Biochemist: The target is 8-oxo-dGTP diphosphatase from Rhodothalassium salexigens: MTARVATAIQQSLSEPDPQPVVLSLVERMAANGPQILLVQRRDRSEGLAWVFPGGKVEPGETLADASAREVREEAGVTCRPLVQIKVRTHPRTGRRVTYWRCDWQTGDPHPAEPDKMTAARWMTPDEALDCLGPDVDPDVRRHLERLGTAG

The starting nanobody, numbered sequentially along its chain, is: QVQLVETGGGLVQAGGSLRLSCVASGGTLSDYVMGWFRQAPGKERDFVAGIDWDDGYTYYQDSVKGRFTISRDNAKNTVYLQMNSLKPEDTAVYYCKAEDLRSVSPTGSSSVWGRGTLVTVSS

Computed backbone of the complex, before any changes:
């Protein structure tokens, strides 16, 4: 084994991949149409505070389980994970970022981690797009737009 | 609301070193990826290095690997960029950025930026 090959193997073994991230698109049908859950982060810029529930996937945890866990932890809501909408690799961190569609089951949204969140709210798809900002992932934007026109 | 202030820029000869600092105030850096970006005159702002505040995982642009080191001091709410073996092409305004780990978009618009610090590397 040449020194160059041995160095490459060493680097691969000593640099674990960063933990994947899941973001949960929790949806429900309300009397006024479809809604999606967003949470408001504490200590963020005004207008940039609203995000999907989510976080790092724990060791041994599936993406579906992580998506439901993060929703419960951050918003106090139980949901059923259904299907992956999008996977992308973060261009700077290299983390796998997966957007997971979930159906609401029970619970009223609230900031269940009050150290980190100031609010959790159901929003129409248009309200959610406004809160997420102009640079939301194009596939996620298309998903929310289709959701908003279905009603 | 988090605010970022960069220091440590200046004039240095090629082959020299500088250490940049970015001090955060007005909030916690939990769940942020902290980063350094740079912008040379007439060019787009480019990624240089980043560090996940919570777990310390680091990321580097290929052109700076082995020359630049990003680090953090959690107690001081500070991110550092140690720049060694500087080249004239490293000349730029260097910006500190705080980016929510899970609100990242292709353009990075949901971020907090510092005002920048000028680094000039003379030949």
């Amino acid at each position: 084994m040449t020194a160059r090959v041995a160095t490459a193997i060493q680097q691969s073994l000593s640099e674990p991949d960063p933990q994947p991230v899941v973001l949960s698109l929790v949806e429900r049908m309300a009397a006024n149409g479809p809604q999606i859950l967003l949470v408001q982060r504490r200590d963020r810029s005004e207008g940039l505070a609203w995000v999907f529930p989510g976080g790092k996937v724990e060791p041994g945890e599936t993406l579906a389980d992580a998506s439901a866990r993060e929703v419960r932890e951050e918003a106090g809501v139980t949901c059923r994970p259904l299907v992956q909408i999008k996977v992308r690799t973060h261009p700077r961190t290299g983390r796998r970022v997966t957007y997971w569609r979930c159906d609401w089951q029970t619970g009223d949204p609230h900031p269940a981690e009050p150290d980190k969140m100031t609010a959790a709210r159901w929003m129409t798809p248009d309200e959610a797009l406004d809160c997420l900002g102009p640079d939301v992932d194009p596939d996620v934007r298309r998903h929310l737009e289709r959701l908003g026109t279905a009603g | 609301q988090v605010q970022l202030v960069e220091t440590g820029g200046g004039l240095v000869q090629a082959g020299g070193s500088l250490r940049l600092s970015c001090v955060a105030s007005g909030g916690t850096l939990s769940d942020y990826v902290m980063g350094w970006f740079r912008q040379a005159p007439g060019k787009e702002r480019d990624f240089v290095a980043g560090i996940d505040w919570d777990d310390g995982y680091t990321y580097y642009q290929d052109s700076v690997k082995g020359r630049f080191t990003i680090s953090r001091d959690n107690a001081k709410n500070t991110v550092y960029l140690q720049m060694n073996s500087l080249k004239p092409e490293d000349t730029a305004v260097y910006y500190c950025k705080a980016e929510d780990l899970r609100s990242v978009s292709p353009t990075g618009s949901s971020s907090v930026w510092g005002r920048g610090t000028l680094v000039t590397v003379s030949s």

Structural biologist: Every structure and every effect on binding here comes from computation rather than experiment.

Biochemist: Characterise the binding outcome of Glu99→Lys + Leu101→Tyr in the nanobody's CDR3.

Structural biologist: Severely impaired predicted binding, so the starting sequence remains the parent, the best design so far. Glu99 hydrogen-bonds to target His90 and pairs with Arg92, while Leu101 rests against target Val21 and Lys56. The edited nanobody cannot be placed reliably. Lysine facing arginine plausibly repels, though the bulkier tyrosine may share the blame.

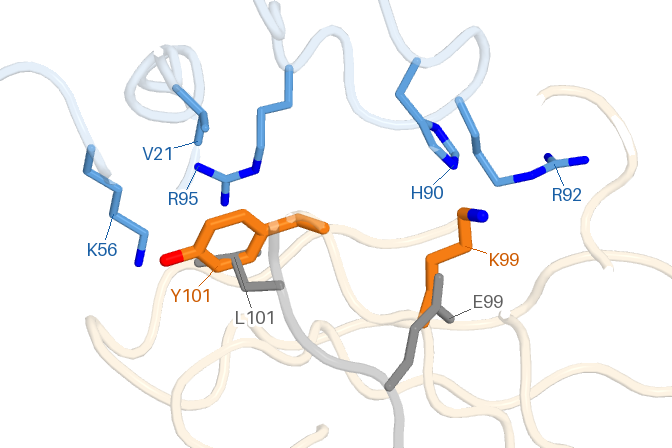
Glu99→Lys + Leu101→Tyr, with old side chains gray, new ones orange, and target Val21, Lys56, His90 and Arg92 blue. The close-ups each come from a single predicted structure, whose polar contacts are dashed; a bond that most other predictions lack is treated as absent in the text.

Biochemist: Before I order Thr107→Ser in CDR3, does it hurt binding?

Structural biologist: No, it's predicted to be essentially neutral, and isn't kept. Threonine grazes target Asp135 and serine hydrogen-bonds to it, but the salt bridge from binder Asp100 to target Arg44 disappears.

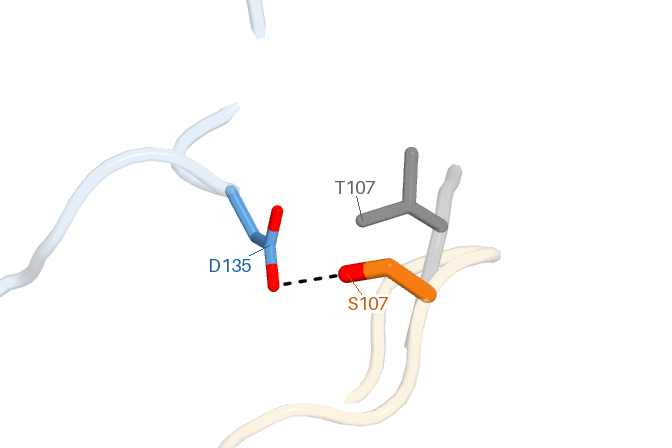
Thr107→Ser beside target Asp135.

Biochemist: What's the binding outcome of Tyr57→Met in CDR2 + Pro106→Tyr in CDR3?

Structural biologist: No meaningful predicted shift, so the parent stands. Methionine lies along target Pro16, Asp17 and Pro18, perhaps compensating for tyrosine's lost hydrogen bond to the Pro16 backbone. Neither residue at 106 makes lasting contact.

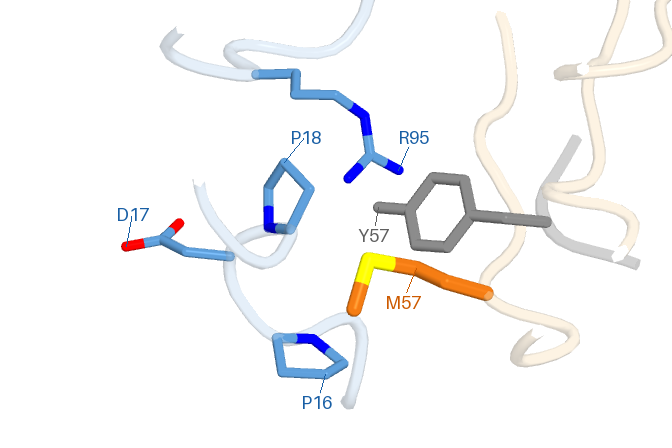
Tyr57→Met with target Pro16, Asp17 and Pro18.

Biochemist: Is binding gained or reduced with Asp52→Lys in CDR2?

Structural biologist: Greatly reduced in the prediction, and the edit is dropped. Asp52 bridges target Lys56 and Arg95. With lysine no credible arrangement emerges, probably because a positive charge now faces positive partners.

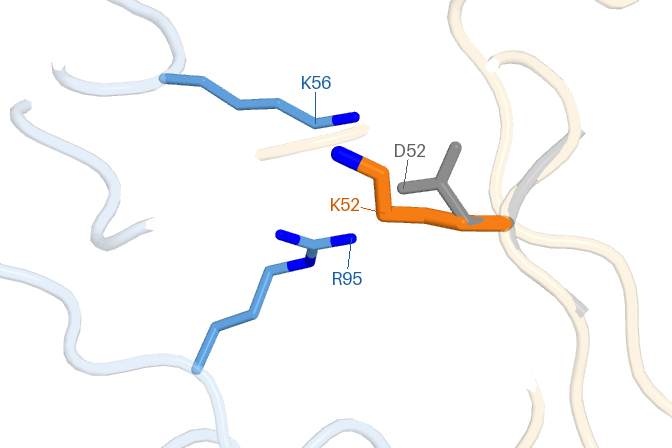
Asp52→Lys laid onto the parent's pose, near target Lys56 and Arg95.

Biochemist: Characterise the outcome of Ser30→Ala in CDR1 + Arg102→Asn in CDR3.

Structural biologist: Impaired predicted binding; neither is kept. Position 30 loses its backbone hydrogen bond to target Arg44. Arg102 reaches past target Leu23, Val51 and Gly54 to pair with Glu74. Asparagine retains Leu23 and a hydrogen bond to the Gly54 backbone but seems too short for Glu74. Either loss could matter.

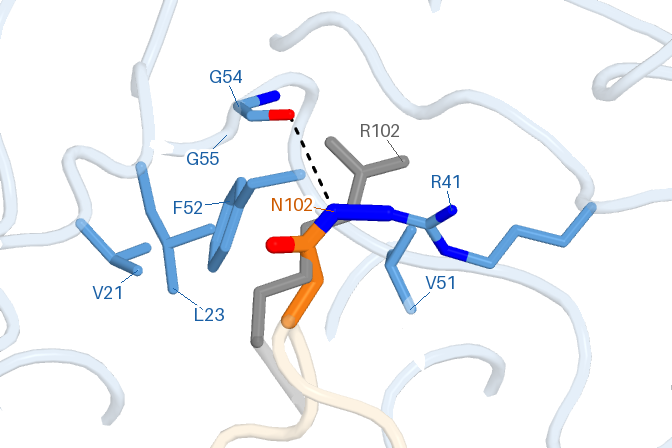
Arg102→Asn among target Leu23, Val51 and Gly54.

Biochemist: Before I order Val33→Ile in CDR1 + Tyr57→Arg, does the pair hurt?

Structural biologist: No, it's predicted to help, and this becomes the parent. Isoleucine sits against target Thr93, as valine does. Arginine preserves tyrosine's contacts with target Pro16 and Pro18 and adds a salt bridge to Glu15. That bridge is a tempting explanation, but the edits aren't separated.

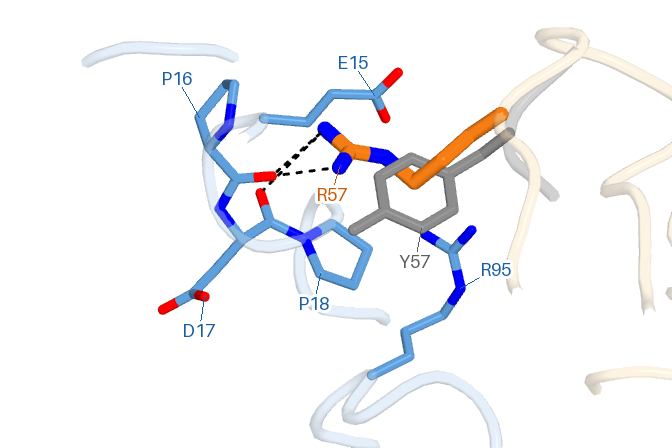
Tyr57→Arg with target Glu15, Pro16 and Pro18.

Biochemist: What's the outcome of Val104→Thr in CDR3?

Structural biologist: No meaningful shift is predicted, so the parent stays. Valine leans on target Arg88, whereas threonine settles against Phe52 and Tyr99 and bonds backbone to backbone with Asp137. The new contacts bring no evident net benefit.

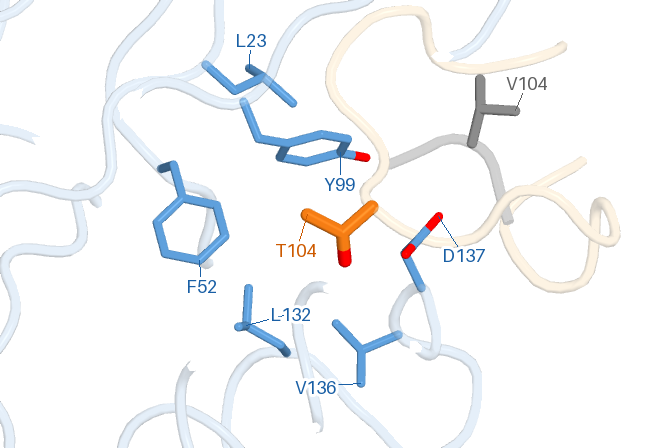
Val104→Thr near target Phe52, Tyr99 and Asp137, with the old binder laid onto the new pose.

Biochemist: Is binding gained or reduced with Ser110→Asn in CDR3?

Structural biologist: Neither; it's computed as unchanged, and we keep serine. Position 110 exchanges its backbone hydrogen bond to target Asp135 for contact with Leu48, which suggests that bond is replaceable.

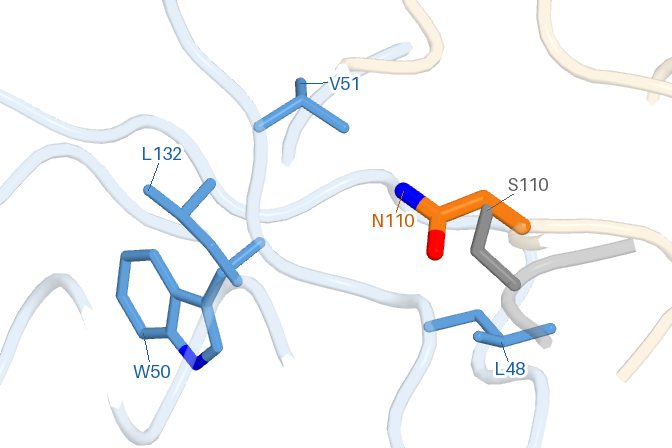
Ser110→Asn near target Leu48, with the old binder laid onto the new pose.

Biochemist: Characterise the outcome of Ser109→Met in CDR3.

Structural biologist: Unchanged predicted binding, with the same parent. Serine hydrogen-bonds to target Asp135. Methionine lies against that residue and bonds through its own backbone, so the hydroxyl looks dispensable.

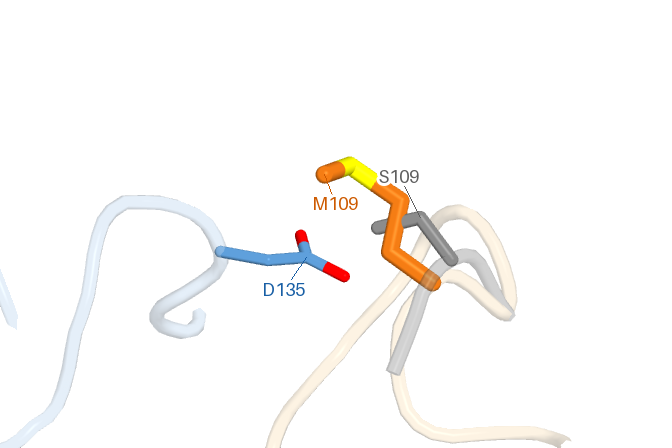
Ser109→Met beside target Asp135.

Biochemist: Before I order Thr28→Ser in CDR1 + Ile33→Val + Arg57→Tyr, does that hurt?

Structural biologist: Yes, predicted binding suffers, so the parent holds. Reverting 33 and 57 preserves contact with target Thr93 but removes the Glu15 bridge, consistent with the earlier gain. Serine also loosens position 28's hold on target Asp43 and Arg44, which may contribute.

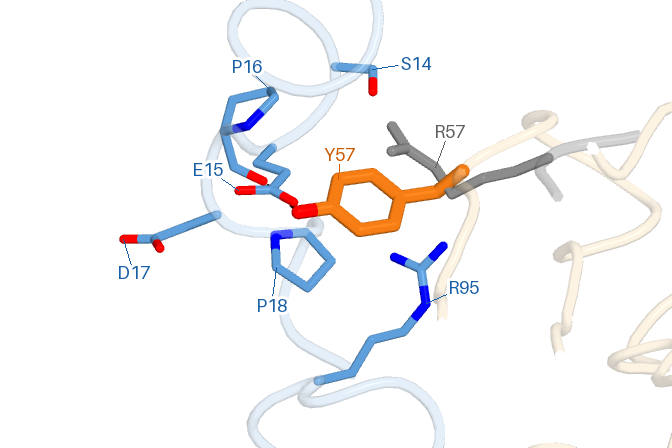
Arg57→Tyr with target Glu15, Pro16, Asp17 and Pro18.

Biochemist: What's the outcome of Asp31→Tyr in CDR1?

Structural biologist: A predicted reduction; aspartate stays. Its salt bridge to target Arg41 gives way to a ring lying against Gly55 and Lys56, and several binder contacts with target Arg44 vanish. This basic patch apparently prefers a small acid to an aromatic.

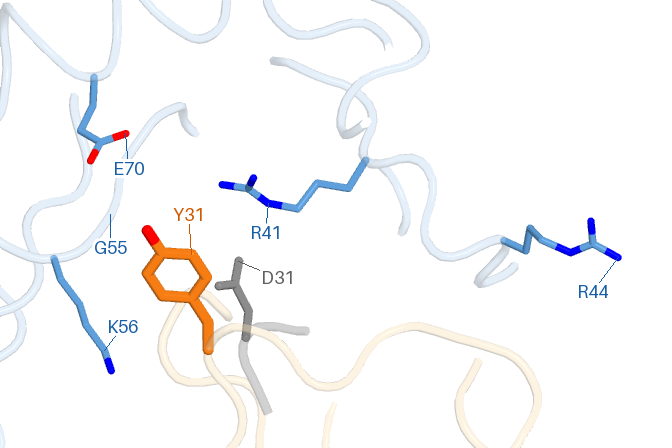
Asp31→Tyr among target Arg41, Arg44, Gly55 and Lys56.

Biochemist: Is binding gained or reduced with Asp100→Ser in CDR3?

Structural biologist: Neither, by prediction, and it isn't adopted. Serine gives up the bridge to target Arg44 and touches Leu48. Binder Asp54 meanwhile pairs with target Lys56, possibly offsetting the loss.

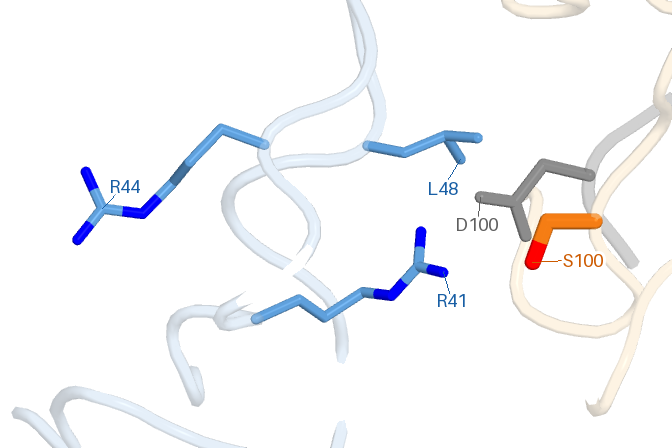
Asp100→Ser near target Arg44 and Leu48.

Biochemist: Characterise the outcome of Arg102→Glu.

Structural biologist: Impaired predicted binding, so the parent is retained. Arginine pairs with target Glu74 but sits near the like-charged Arg41. Glutamate pairs with Arg41 but approaches Glu70 and Glu74, loses the hydrogen bonds to the Phe52 and Gly54 backbone, and the pose moves. In this mixed-charge pocket, an acid seems the worse compromise.

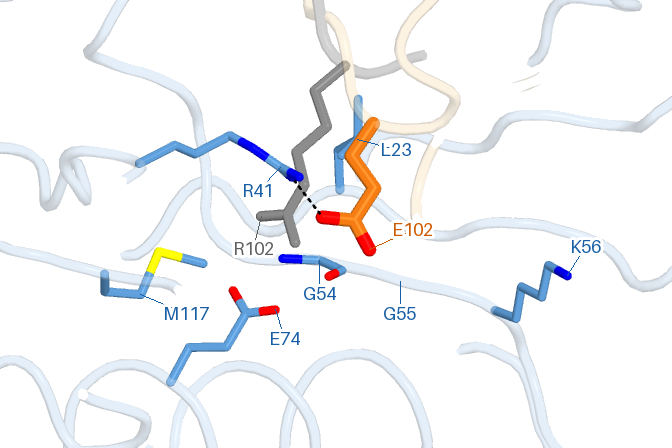
Arg102→Glu with target Arg41, Gly54 and Glu74.

Biochemist: Before I order Ser105→Arg + Ser110→Thr in CDR3, do they hurt?

Structural biologist: Yes, binding is expected to suffer, and both are discarded. Arginine maintains contact with target Asp135 and adds a hydrogen bond to the Leu132 backbone. Threonine leaves Asp135 and only brushes Leu48. Since Asn110 also leaves Asp135 without penalty, these contacts don't settle the cause.

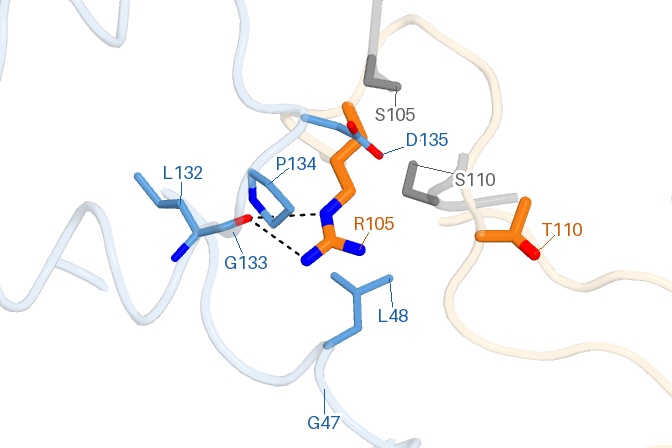
Ser105→Arg + Ser110→Thr near target Leu48, Leu132 and Asp135.

Biochemist: What's the outcome of Asp31→Phe + Tyr32→Val in CDR1 + Ser105→Asp?

Structural biologist: A predicted reduction; none goes forward. Phenylalanine abandons target Arg41 for Val21, Gly55 and Lys56, much like Tyr31. Valine loses Tyr32's contact with target Arg44, and Asp105 puts a negative charge beside target Asp135. Any of these could be costly.

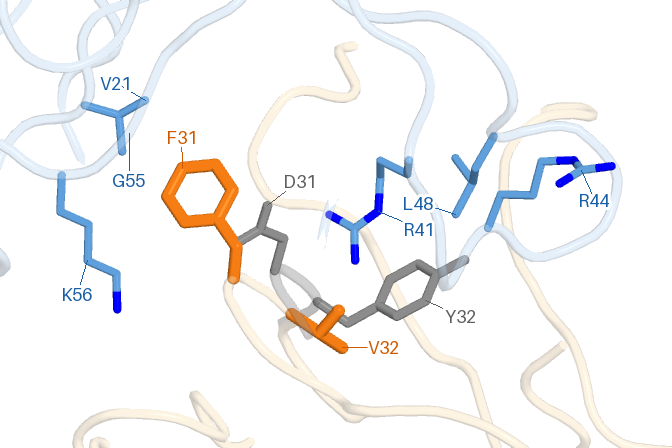
Asp31→Phe + Tyr32→Val among target Val21, Arg41, Arg44, Gly55 and Lys56.

Biochemist: Is binding gained or reduced with Asp55→Glu in CDR2 + Arg102→Asp + Ser105→Arg?

Structural biologist: Reduced in the model, leaving the parent in place. Glu55 preserves the bridges to target Lys56 and Arg95, and Arg105 adds hydrogen bonds to the target backbone at Trp50, Cys131 and Leu132. Asp102, however, hardly reaches target Leu23 and Arg41. The vacated pocket is my suspect, though Arg105 also appears in an earlier weaker design.

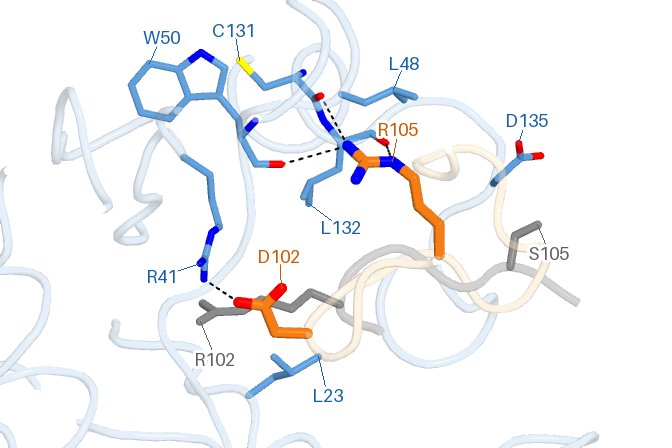
Arg102→Asp + Ser105→Arg with target Leu23, Arg41, Trp50, Cys131 and Leu132.

Biochemist: Characterise the outcome of Arg102→Gln + Val104→Thr + Ser111→Gly, all in CDR3.

Structural biologist: Improved predicted binding, giving a new parent. Glutamine retains arginine's packing and its bonds to the target's Phe52 and Gly54 backbone, and hydrogen-bonds to both Arg41 and Glu74. Longer than asparagine and uncharged, it can engage both without repulsion. Thr104 again meets target Phe52, Tyr99 and Asp137, while Gly111, unlike serine, just reaches Leu48. Threonine alone is neutral, making glutamine a plausible contributor, but nothing isolates it.

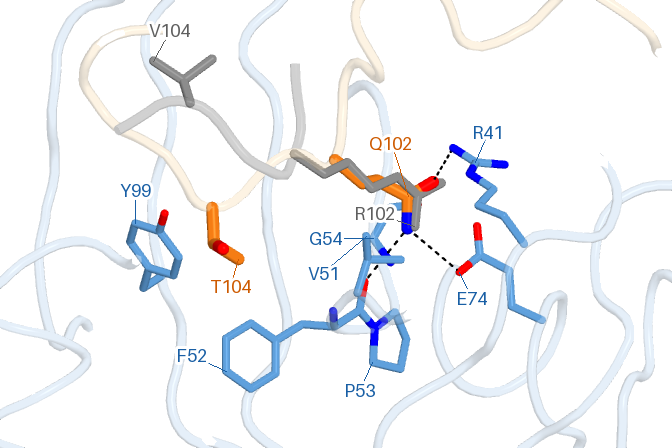
Arg102→Gln + Val104→Thr with target Arg41, Phe52, Gly54, Glu74 and Tyr99.

Biochemist: Before I order Ser109→Leu, does it hurt?

Structural biologist: No, it's predicted to help, and it's kept. Leucine loses serine's hydrogen bond to target Asp135 and only skims Arg92. Binder Lys97 no longer sits close to Arg92, which might ease repulsion, but leucine's own contacts don't explain the gain.

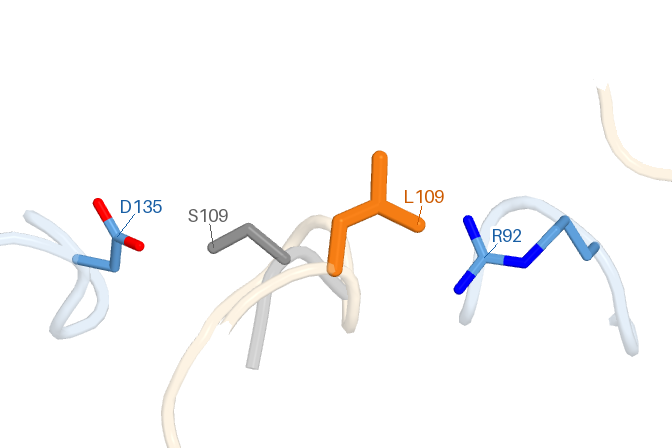
Ser109→Leu near target Arg92 and Asp135.

Biochemist: Which design is best overall?

Structural biologist: That last one, with a confidently modelled interface and far better predicted binding than the start. It carries Val33→Ile + Tyr57→Arg + Arg102→Gln + Val104→Thr + Ser109→Leu + Ser111→Gly: QVQLVETGGGLVQAGGSLRLSCVASGGTLSDYIMGWFRQAPGKERDFVAGIDWDDGRTYYQDSVKGRFTISRDNAKNTVYLQMNSLKPEDTAVYYCKAEDLQSTSPTGLSGVWGRGTLVTVSS

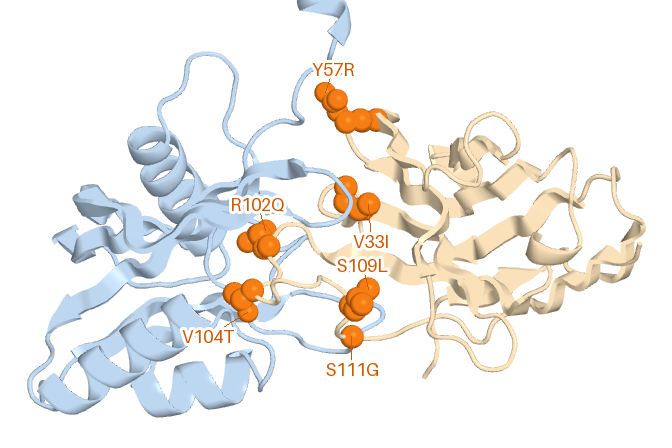
The final complex, target pale blue and binder pale orange, with side chains that differ from the start as orange spheres.

Biochemist: What does this target want from a binder?

Structural biologist: The predictions favor acids facing its basic residues: binder Asp52 at target Lys56 and Arg95, supported by Asp54 and Asp55 at Lys56; Asp31 at Arg41 and Lys116; and Glu99 at His90 and Arg92. Binder Asp100 is more negotiable. Framework Phe37 and Phe47 also cradle target Arg92, though no edit probes them.

At binder 102, they favor a long side chain that hydrogen-bonds to the target's Phe52 and Gly54 backbone and reaches Glu74, with neutral glutamine in the best design. Binder Arg57, paired with Ile33, suits the target's Pro16 loop, although the Glu15 bridge is absent from the final model. Leucine is favored at binder 109, for uncertain reasons.

They argue against lysine at binder 52, aromatics at 31, and acids at 102. Designs with Lys99, Asn102 or a charge at 105 also fare worse, though always alongside other edits. Throughout, extra contacts alone are no guarantee of better predicted binding.